User: A histidine flanked by arginines sits on one helix of my target, a GntR family transcriptional regulator. What does a minibinder need to suit that surface?

Target: MFHLEAVSAQRLYRLIAERIAQKIRAGGFPVGSRLPAERELAELLQVSRSSVREALIALELSGYVEVRVGSGVYVTTARGPGTPALAASGNAPGIADSASGIGPFELLQARLLIEPECAAYAACKGTQGQRAKVRQAQRALSDAGAGKHLDRAFHAAIAAACGNAALEAVVLHLWNLAEASPVYERLGKHFVDRKVWGLAAIEHDRIADAILERDPIRARHAMSAHLIAVMARLREDFADSVPQAKHPPPACDAFPSRGRRQRPGTADGAASPAWAAPVSSVVEPI

Starting binder: SRRTARNIRRGERIIDRAMASDDPAERARAIDRVFDIFDADRGANDLERLSAAWYALIERYLQ

In silico complex, binder last:
């Protein structure tokens, strides 16, 4: 077996995180200060707000910043806890995210392409027993009120009922990647609370109803809508531009989502600083 | 069906307005609204057209 080191595209959020970490290390964002808002960073770096969101979480996991939901993102140290940011420098040691570097929004986009079809097939092809297991998993999650393992079990039951072992294996693999992602887990801890689990329970019930009623079009649409809502919840603003002291939220067990906010009249007062020069790597969608 | 075509156009307008908004929460609510419109129409004929239109709207939402 011969080995050629492939030229790998660096994940865009890792490059963004390293750019911000470099500025923190250089003192351009002083310890204790609040970073520019997510949408301001996205404009300065000419990247999506989702990529900035992932980068900020990676910086938090690396110890450079603290995300204070409702207030903003604050610099905690100029050096991090001995772990460099998730840059493409090649010599950086372990990353605070998964070894693959796959972003949460890439994973959710893959799920959006696949799981609605699994739901449609489960409605068409699932045996009565398999469809009953989907309802059981939905009710177990709803009765518990929250739970990553119960959420996985619900989606896994649908994939098992779809009648295609390859599709089931793909869905389980995507969930394995998600569970191995510290960035994905941290987003959940910040943005998923009992209110979000309540919204998800309504969405899960619609999916299960469609599958039990053998309505594949409704099942497809309900799963699509659910995954879109999950993505939107993970895009909620960390804070307004005005800092406010906030107490910690209560428990947070699943995916919060609200879409990102764009502001009018962006970049009106500044040329891009040299540290914000456009990132050259393109994040590859699924 | 003319009802299905009308509902598809209504869904497209809802998504276009939401995509013009700077509020991502409005975008998520727009998807729920389109789901309700299409779900109410699912008892009509032309279900394949409705499903294809749904995926076209979802792809527009993502891009």
């Amino acid at each position: 077996m011969f080995h050629l080191e492939a030229v790998s595209a660096q994940r865009l959020y890792r490059l963004i995180a390293e750019r911000i970490a470099q500025k923190i290390r250089a003192g351009g964002f002083p310890v204790g200060s609040r970073l520019p808002a997510e949408r301001e960073l996205a404009e300065l770096l000419q990247v999506s707000r989702s990529s900035v969101r992932e980068a900020l979480i990676a910086l938090e996991l690396s110890g450079y910043v603290e995300v204070r939901v409702g207030s903003g993102v604050y610099v905690t140290t100029a050096r991090g806890p001995g772990t460099p940011a998730l840059a493409a420098s090649g010599n950086a040691p372990g990353i605070a995210d998964s070894a693959s570097g796959i972003g949460p929004f890439e994973l959710l986009q893959a799920r959006l392409l696949i799981e609605p079809e699994c739901a449609a097939y489960a409605a068409c092809k699932g045996t009565q027993g398999q469809r009953a297991k989907v309802r059981q998993a939905q009710r177990a999650l709803s009765d518990a009120g929250a739970g990553k393992h119960l959420d996985r079990a619900f989606h896994a039951a649908i994939a098992a009922a779809c009648g295609n072992a390859a599709l089931e294996a793909v869905v389980l693999h995507l969930w394995n990647l998600a569970e191995a992602s510290p960035v994905y887990e941290r987003l959940g801890k910040h943005f998923v609370d009992r209110k979000v689990w309540g919204l998800a329970a309504i969405e899960h019930d619609r999916i299960a109803d469609a599958i039990l009623e053998r309505d594949p079009i409704r099942a497809r649409h309900a799963m699509s809508a659910h995954l879109i809502a999950v993505m939107a919840r993970l895009r909620e603003d960390f804070a307004d531009s005005v800092p406010q002291a906030k107490h910690p939220p209560p428990a947070c067990d699943a995916f919060p989502s609200r879409g990102r906010r764009q502001r009018p009249g962006t970049a009106d007062g500044a040329a891009s600083p040299a540290w914000a020069a456009p990132v050259s790597s393109v994040v590859e969608p699924i | 069906s003319r009802r299905t075509a009308r509902n598809i156009r209504r869904g497209e307008r809802i998504i276009d307005r939401a995509m013009a908004s700077d509020d991502p929460a409005e975008r998520a609510r727009a998807i729920d609204r389109v789901f309700d419109i299409f779900d109410a129409d699912r008892g009509a004929n032309d279900l394949e057209r409705l499903s294809a239109a749904w995926y076209a709207l979802i792809e527009r939402y993502l891009q």

Advisor: Swapping binder residues offers clues. All structures and binding changes here are computed, and none has been checked by experiment.

User: The first trial changes aspartate 32 to asparagine, aspartate 46 to alanine and leucine 62 to threonine. What's the binding verdict?

Advisor: The starting binder has no reliable placement, so its contacts are unknown. The verdict is favorable: much stronger predicted binding, making this the current lead. Asn32 grazes target Ala225, Ile228 and Ala229, Ala46 makes no lasting contact, and Thr62's backbone hydrogen-bonds to target Gln109. No single swap can take the credit.

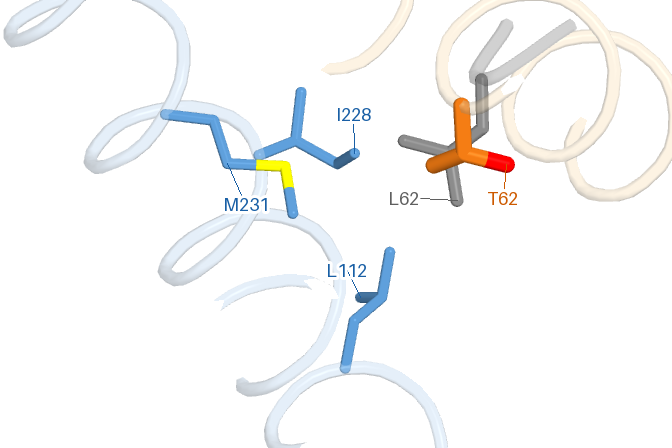
Leucine 62 (gray) to threonine (orange), with target Leu112, Ile228 and Met231 in blue. Each close-up shows one of several predicted models, with close polar atoms joined by dashes; the text follows the consensus of the predictions, so the two can differ.

User: Should arginine 42 to lysine be considered a gain-of-binding variant?

Advisor: Arg42 forms a salt bridge with target Glu213 and lies against the like-charged target Arg218. The swap is predicted to be neutral, so it is not kept. Lysine only brushes Arg218; perhaps reduced repulsion offsets the lost bridge.

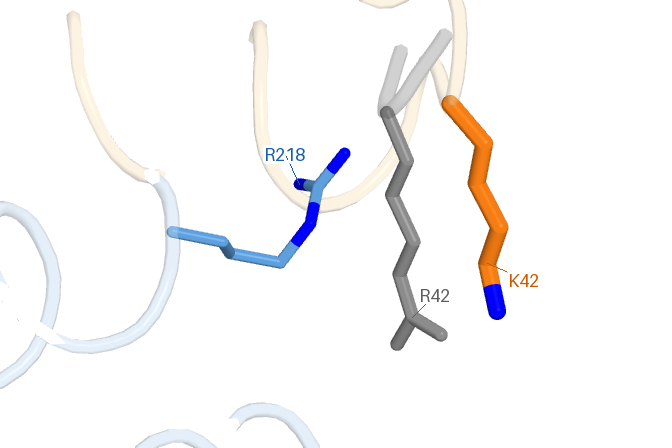
Arginine 42 to lysine, with target Arg218.

User: Is the binder improved by phenylalanine 35 to serine, aspartate 36 to serine and tryptophan 54 to asparagine?

Advisor: Phe35 rests on target Arg206, His221, Ala222 and Ala225, Asp36 pairs with Arg206, and Trp54 covers target His221, Ser224 and Ala225. It appears not: predicted binding worsens sharply, with no dependable placement. Small polar side chains probably cannot replace the rings and the charge.

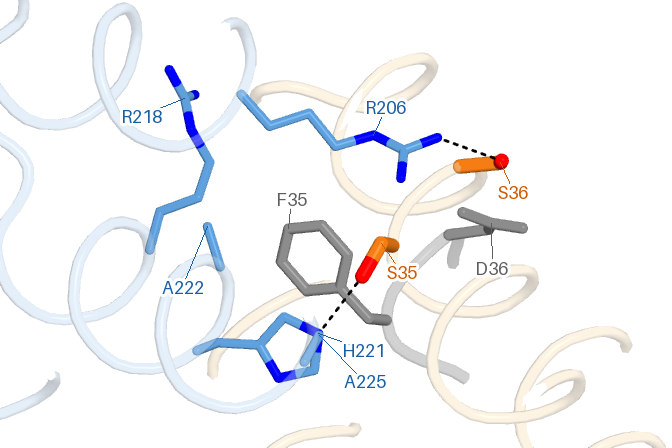
Phenylalanine 35 and aspartate 36 to serine, with target Arg206, His221 and Ala225.

User: Thr62 has that backbone bond to target Gln109. Does threonine 62 to glutamate bind more tightly than the current lead?

Advisor: No; predicted binding is far weaker. Glu62 touches target Leu112 and Met231, and binder Phe35 reaches target Arg218. Losing the Gln109 bond and binder Asp39's salt bridge to target Arg206 may outweigh those gains.

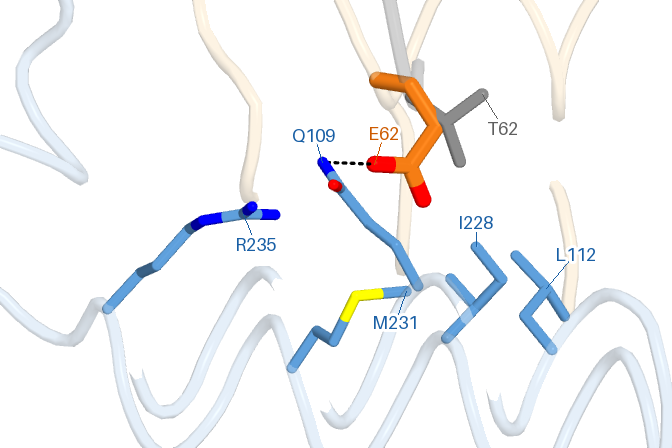
Threonine 62 to glutamate, with target Gln109, Leu112 and Met231.

User: What's the verdict on phenylalanine 35 to isoleucine, tyrosine 55 to asparagine and tyrosine 61 to tryptophan?

Advisor: Phe35 and Tyr55 both touch target His221, with Tyr55 also against target Arg220. Tyr61 lies on target Ile228, Met231 and Arg235, hydrogen-bonding to the last. The prediction is unfavorable: much weaker binding and no clear docking. Any of the altered aromatics could be responsible.

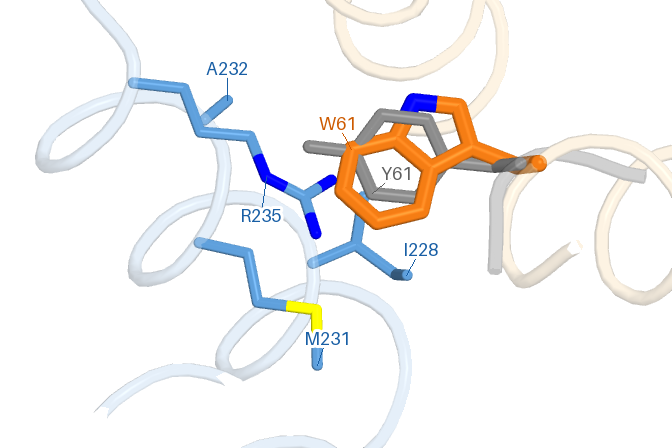
Tyrosine 61 to tryptophan, with target Ile228, Met231 and Arg235.

User: Is tyrosine 61 to tryptophan alone, against those same residues, a gain-of-binding variant?

Advisor: No, it loses much of its predicted binding, and its placement is uncertain. Tryptophan is bulkier and lacks the hydroxyl, so tyrosine's fit or its bond to target Arg235 probably matters.

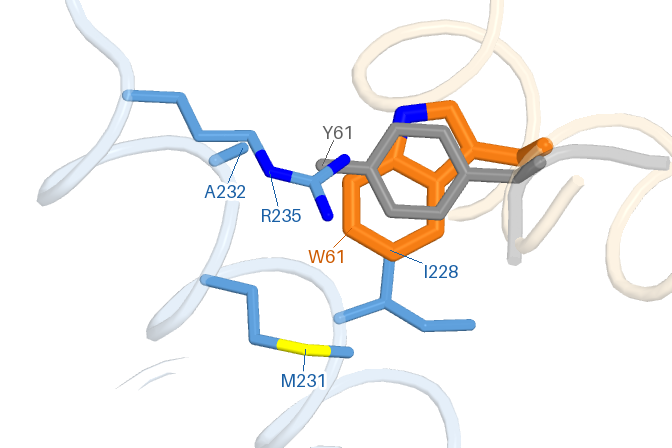
Tyrosine 61 to tryptophan, with target Ile228, Met231, Ala232 and Arg235.

User: Glu48 has no stable contact with the target. Is the binder improved by glutamate 48 to proline?

Advisor: It appears so: predicted binding strengthens, and this becomes the current lead. Pro48 makes no stable contact either, so contacts don't explain the gain. Proline's rigid backbone may steady the start of the binder's fourth helix.

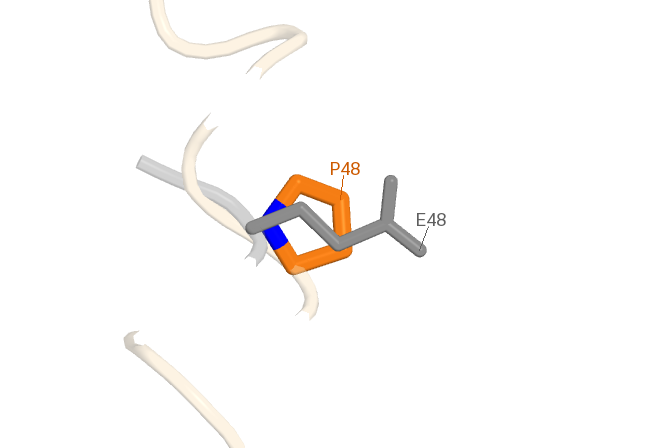
Glutamate 48 to proline, with no target residue near enough to draw.

User: Arg42 still meets target Glu213 and Arg218. Does arginine 42 to histidine bind more tightly?

Advisor: No; modelled binding is far weaker, with no trustworthy pose. Mostly uncharged histidine is a poor salt-bridge partner, but lysine loses the bridge harmlessly, so the ring's shape may be the trouble.

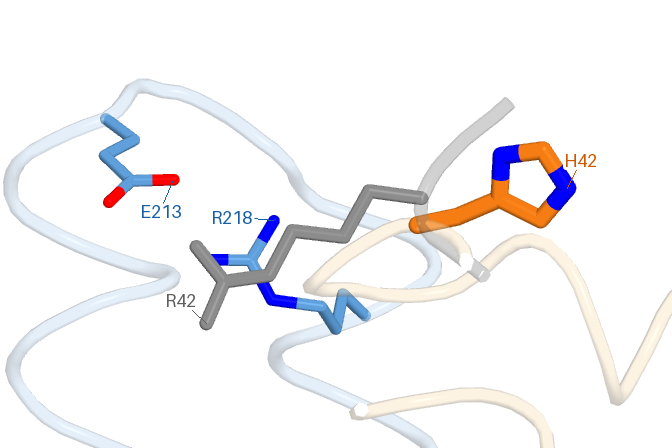
Arginine 42 to histidine, with target Glu213 and Arg218.

User: From those same contacts, what's the verdict on arginine 42 to lysine now that Pro48 is present?

Advisor: Favorable: stronger predicted binding, and Lys42 joins the current lead. It has no persistent target contact. Less repulsion from target Arg218 may help, but the contacts don't explain why this swap is neutral without Pro48.

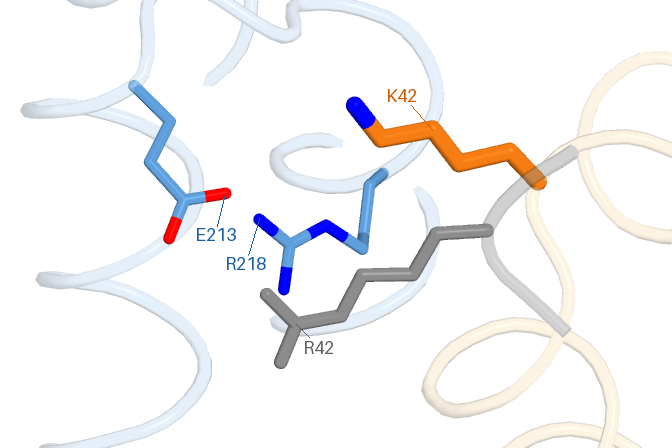
Arginine 42 to lysine, with target Glu213 and Arg218.

User: Do phenylalanine 35 to tryptophan, asparagine 45 to histidine and tyrosine 55 to arginine make a gain-of-binding variant?

Advisor: Phe35 and Tyr55 press on target His221, while binder Asn45 hydrogen-bonds to it and touches target Arg218. The variant loses heavily in predicted binding. The binder shifts, putting Trp35 against target Leu15, Ile16, Arg19 and Leu45. His45 and Arg55 find no steady partner, and binder Asp39 loses target Arg206. Together the swaps probably spoil the fit around His221.

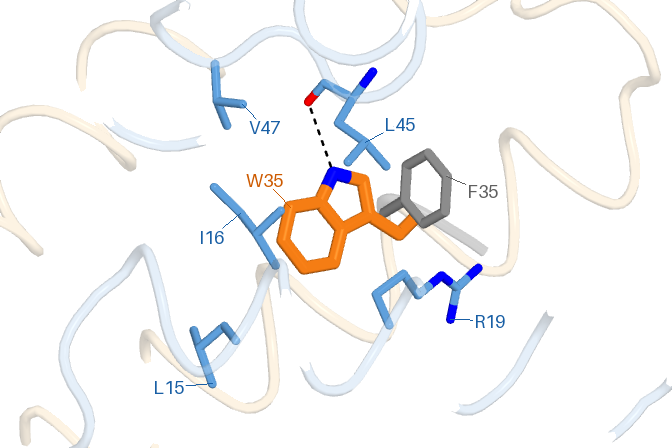
Phenylalanine 35 to tryptophan, with target Leu15, Ile16, Arg19 and Leu45.

User: Is the binder improved by phenylalanine 38 to serine, isoleucine 58 to histidine and tyrosine 61 to glutamate?

Advisor: Phe38 touches target His221, Ile58 and Tyr61 cover target Ile228, and Tyr61 hydrogen-bonds to the target's Arg235 and Ala232 backbone. It appears not: computed binding worsens greatly, and no convincing pose emerges. Lost nonpolar packing is a likely cause, though each swap's share is unknown.

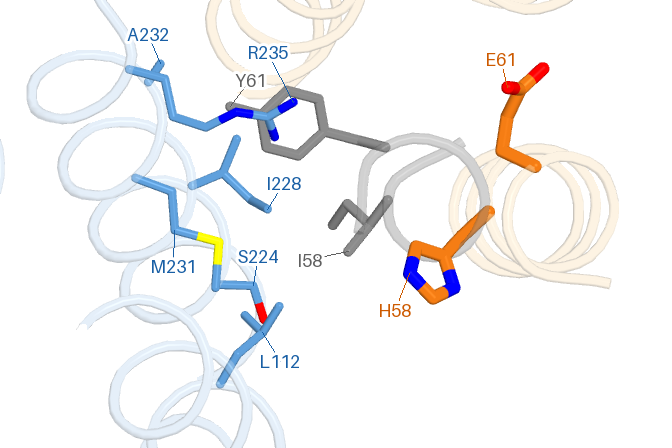
Isoleucine 58 to histidine and tyrosine 61 to glutamate, with target Ile228, Met231 and Arg235.

User: Thr62 retains its bond to target Gln109. Does threonine 62 to valine bind more tightly?

Advisor: No; binding is expected to be far weaker, with no reliable placement. Valine is similar in shape, which suggests threonine's hydroxyl matters, though a backbone bond doesn't explain why.

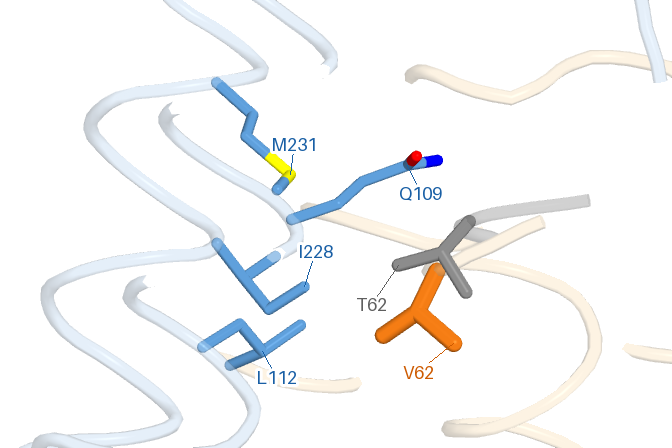
Threonine 62 to valine, with target Gln109, Leu112, Ile228 and Met231.

User: Tyr55 leans on target Arg220 and His221. What's the verdict on tyrosine 55 to serine?

Advisor: Unfavorable: much weaker predicted binding. Ser55 has no lasting contact, and binder Asn45 loses its hold on target Arg218 and His221. The ring seems both to supply packing and to support nearby contacts.

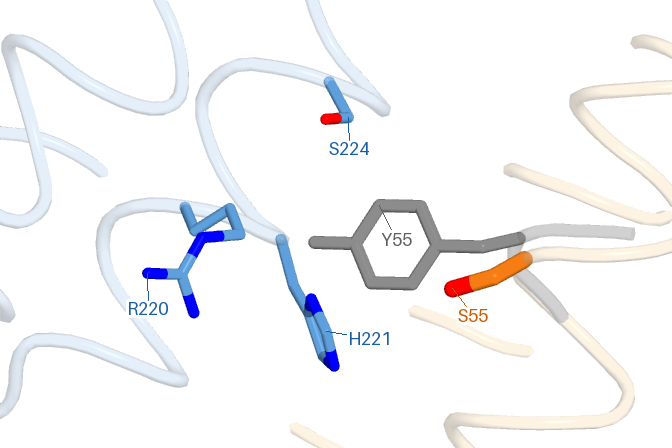
Tyrosine 55 to serine, with target Arg220, His221 and Ser224.

User: Asn45 touches target Arg218 and hydrogen-bonds to His221. Does asparagine 45 to isoleucine count as a gain?

Advisor: No, predicted binding is about the same, and the current lead stays. Ile45 nestles against target Ile217, Arg218 and His221. Binder Tyr55 gains a hydrogen bond to His221, while binder Asp39 loses packing against target Arg206. These changes plausibly cancel.

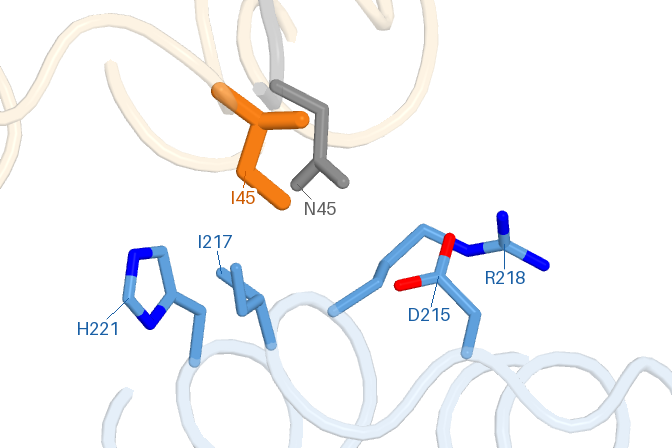
Asparagine 45 to isoleucine, with target Ile217, Arg218 and His221.

User: Trp54 spans target His221, Ser224 and Ala225. Is the binder improved by tryptophan 54 to glutamine?

Advisor: It appears not; modelled binding falls steeply and docking becomes uncertain. Flexible, polar glutamine probably cannot cover the helix as the broad ring does.

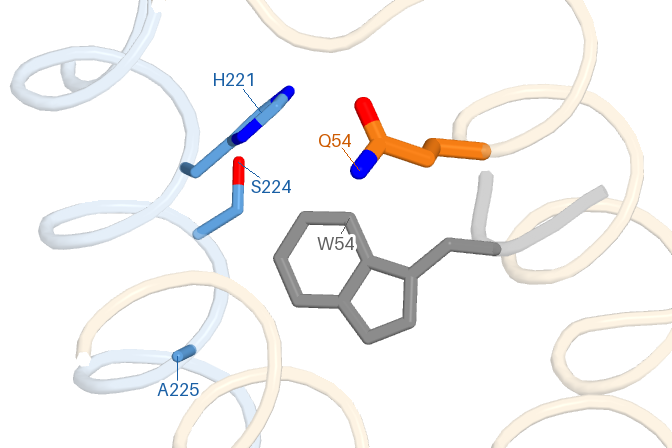
Tryptophan 54 to glutamine, with target His221, Ser224 and Ala225.

User: Ile31 sits against target Ile228. Does isoleucine 31 to threonine bind more tightly?

Advisor: No; predicted binding is far weaker, without a clear pose. Smaller, polar threonine likely suits that hydrophobic neighbor poorly.

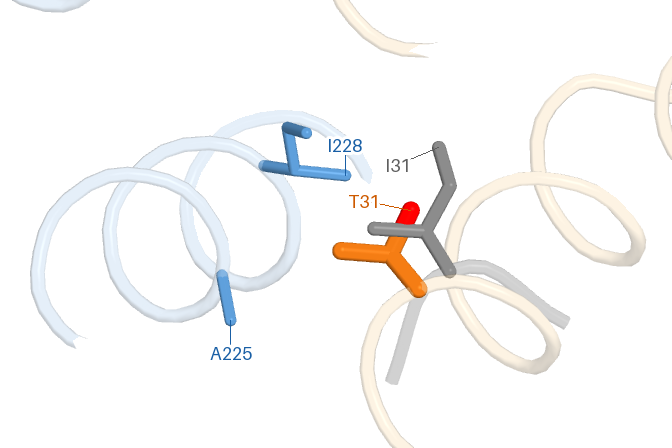
Isoleucine 31 to threonine, with target Ala225 and Ile228.

User: What's the verdict on aspartate 36 to proline, serine 51 to glutamate and tyrosine 55 to histidine?

Advisor: Asp36 bridges to target Arg206, Ser51 hydrogen-bonds to target His221, and Tyr55 lies against Arg220 and His221. The prediction is unfavorable: much weaker binding and no dependable placement. Proline may disrupt the binder's second helix and glutamate may crowd His221, but the trial cannot separate the swaps.

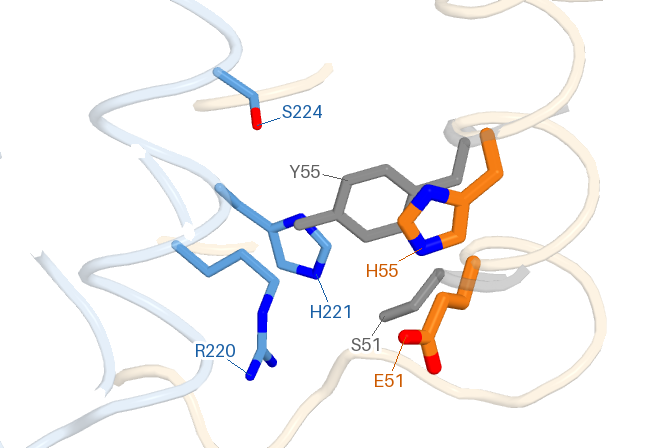
Tyrosine 55 to histidine and serine 51 to glutamate, with target Arg220, His221 and Ser224.

User: Which design is best overall?

Advisor: The one carrying Asn32, Lys42, Ala46, Pro48 and Thr62. Its interface is confidently modelled, and its predicted binding far exceeds the starting binder's.

Final binder: SRRTARNIRRGERIIDRAMASDDPAERARAINRVFDIFDADKGANALPRLSAAWYALIERYTQ

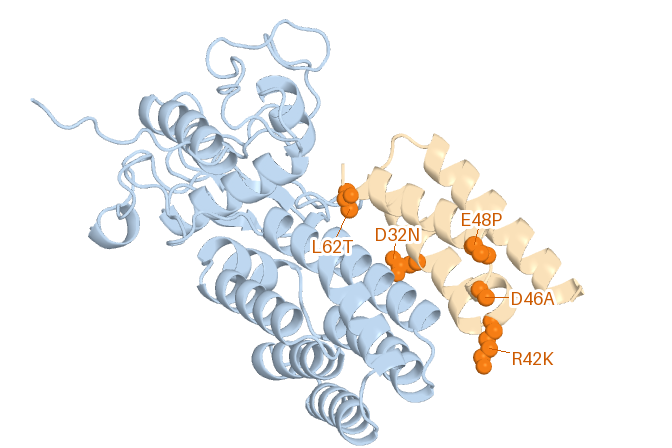
The final complex, with the target pale blue, the binder pale orange and side chains changed from the start as orange spheres.

User: What does this target want from a binder?

Advisor: The predictions favor surrounding target His221 with aromatic rings, binder Phe35, Phe38, Trp54 and Tyr55, plus hydrogen bonds from Ser51 and Asn45, though isoleucine also serves at 45. They favor hydrophobic Ile31 and Ile58 against target Ile228, Tyr61 reaching target Arg235, and Thr62 beside target Gln109. Acidic Asp36 and Asp39 complement target Arg206, with Asp39 also bridging to target Arg218. Outside the steady contacts, they favor Pro48 and, alongside it, Lys42.

Single swaps support binder positions 31, 54, 55, 61 and 62 most directly; the other interface roles rest largely on contacts or combined swaps. The predictions argue against trading rings or isoleucines for smaller polar side chains, and against tryptophan at 61, histidine at 42, and valine or glutamate at 62.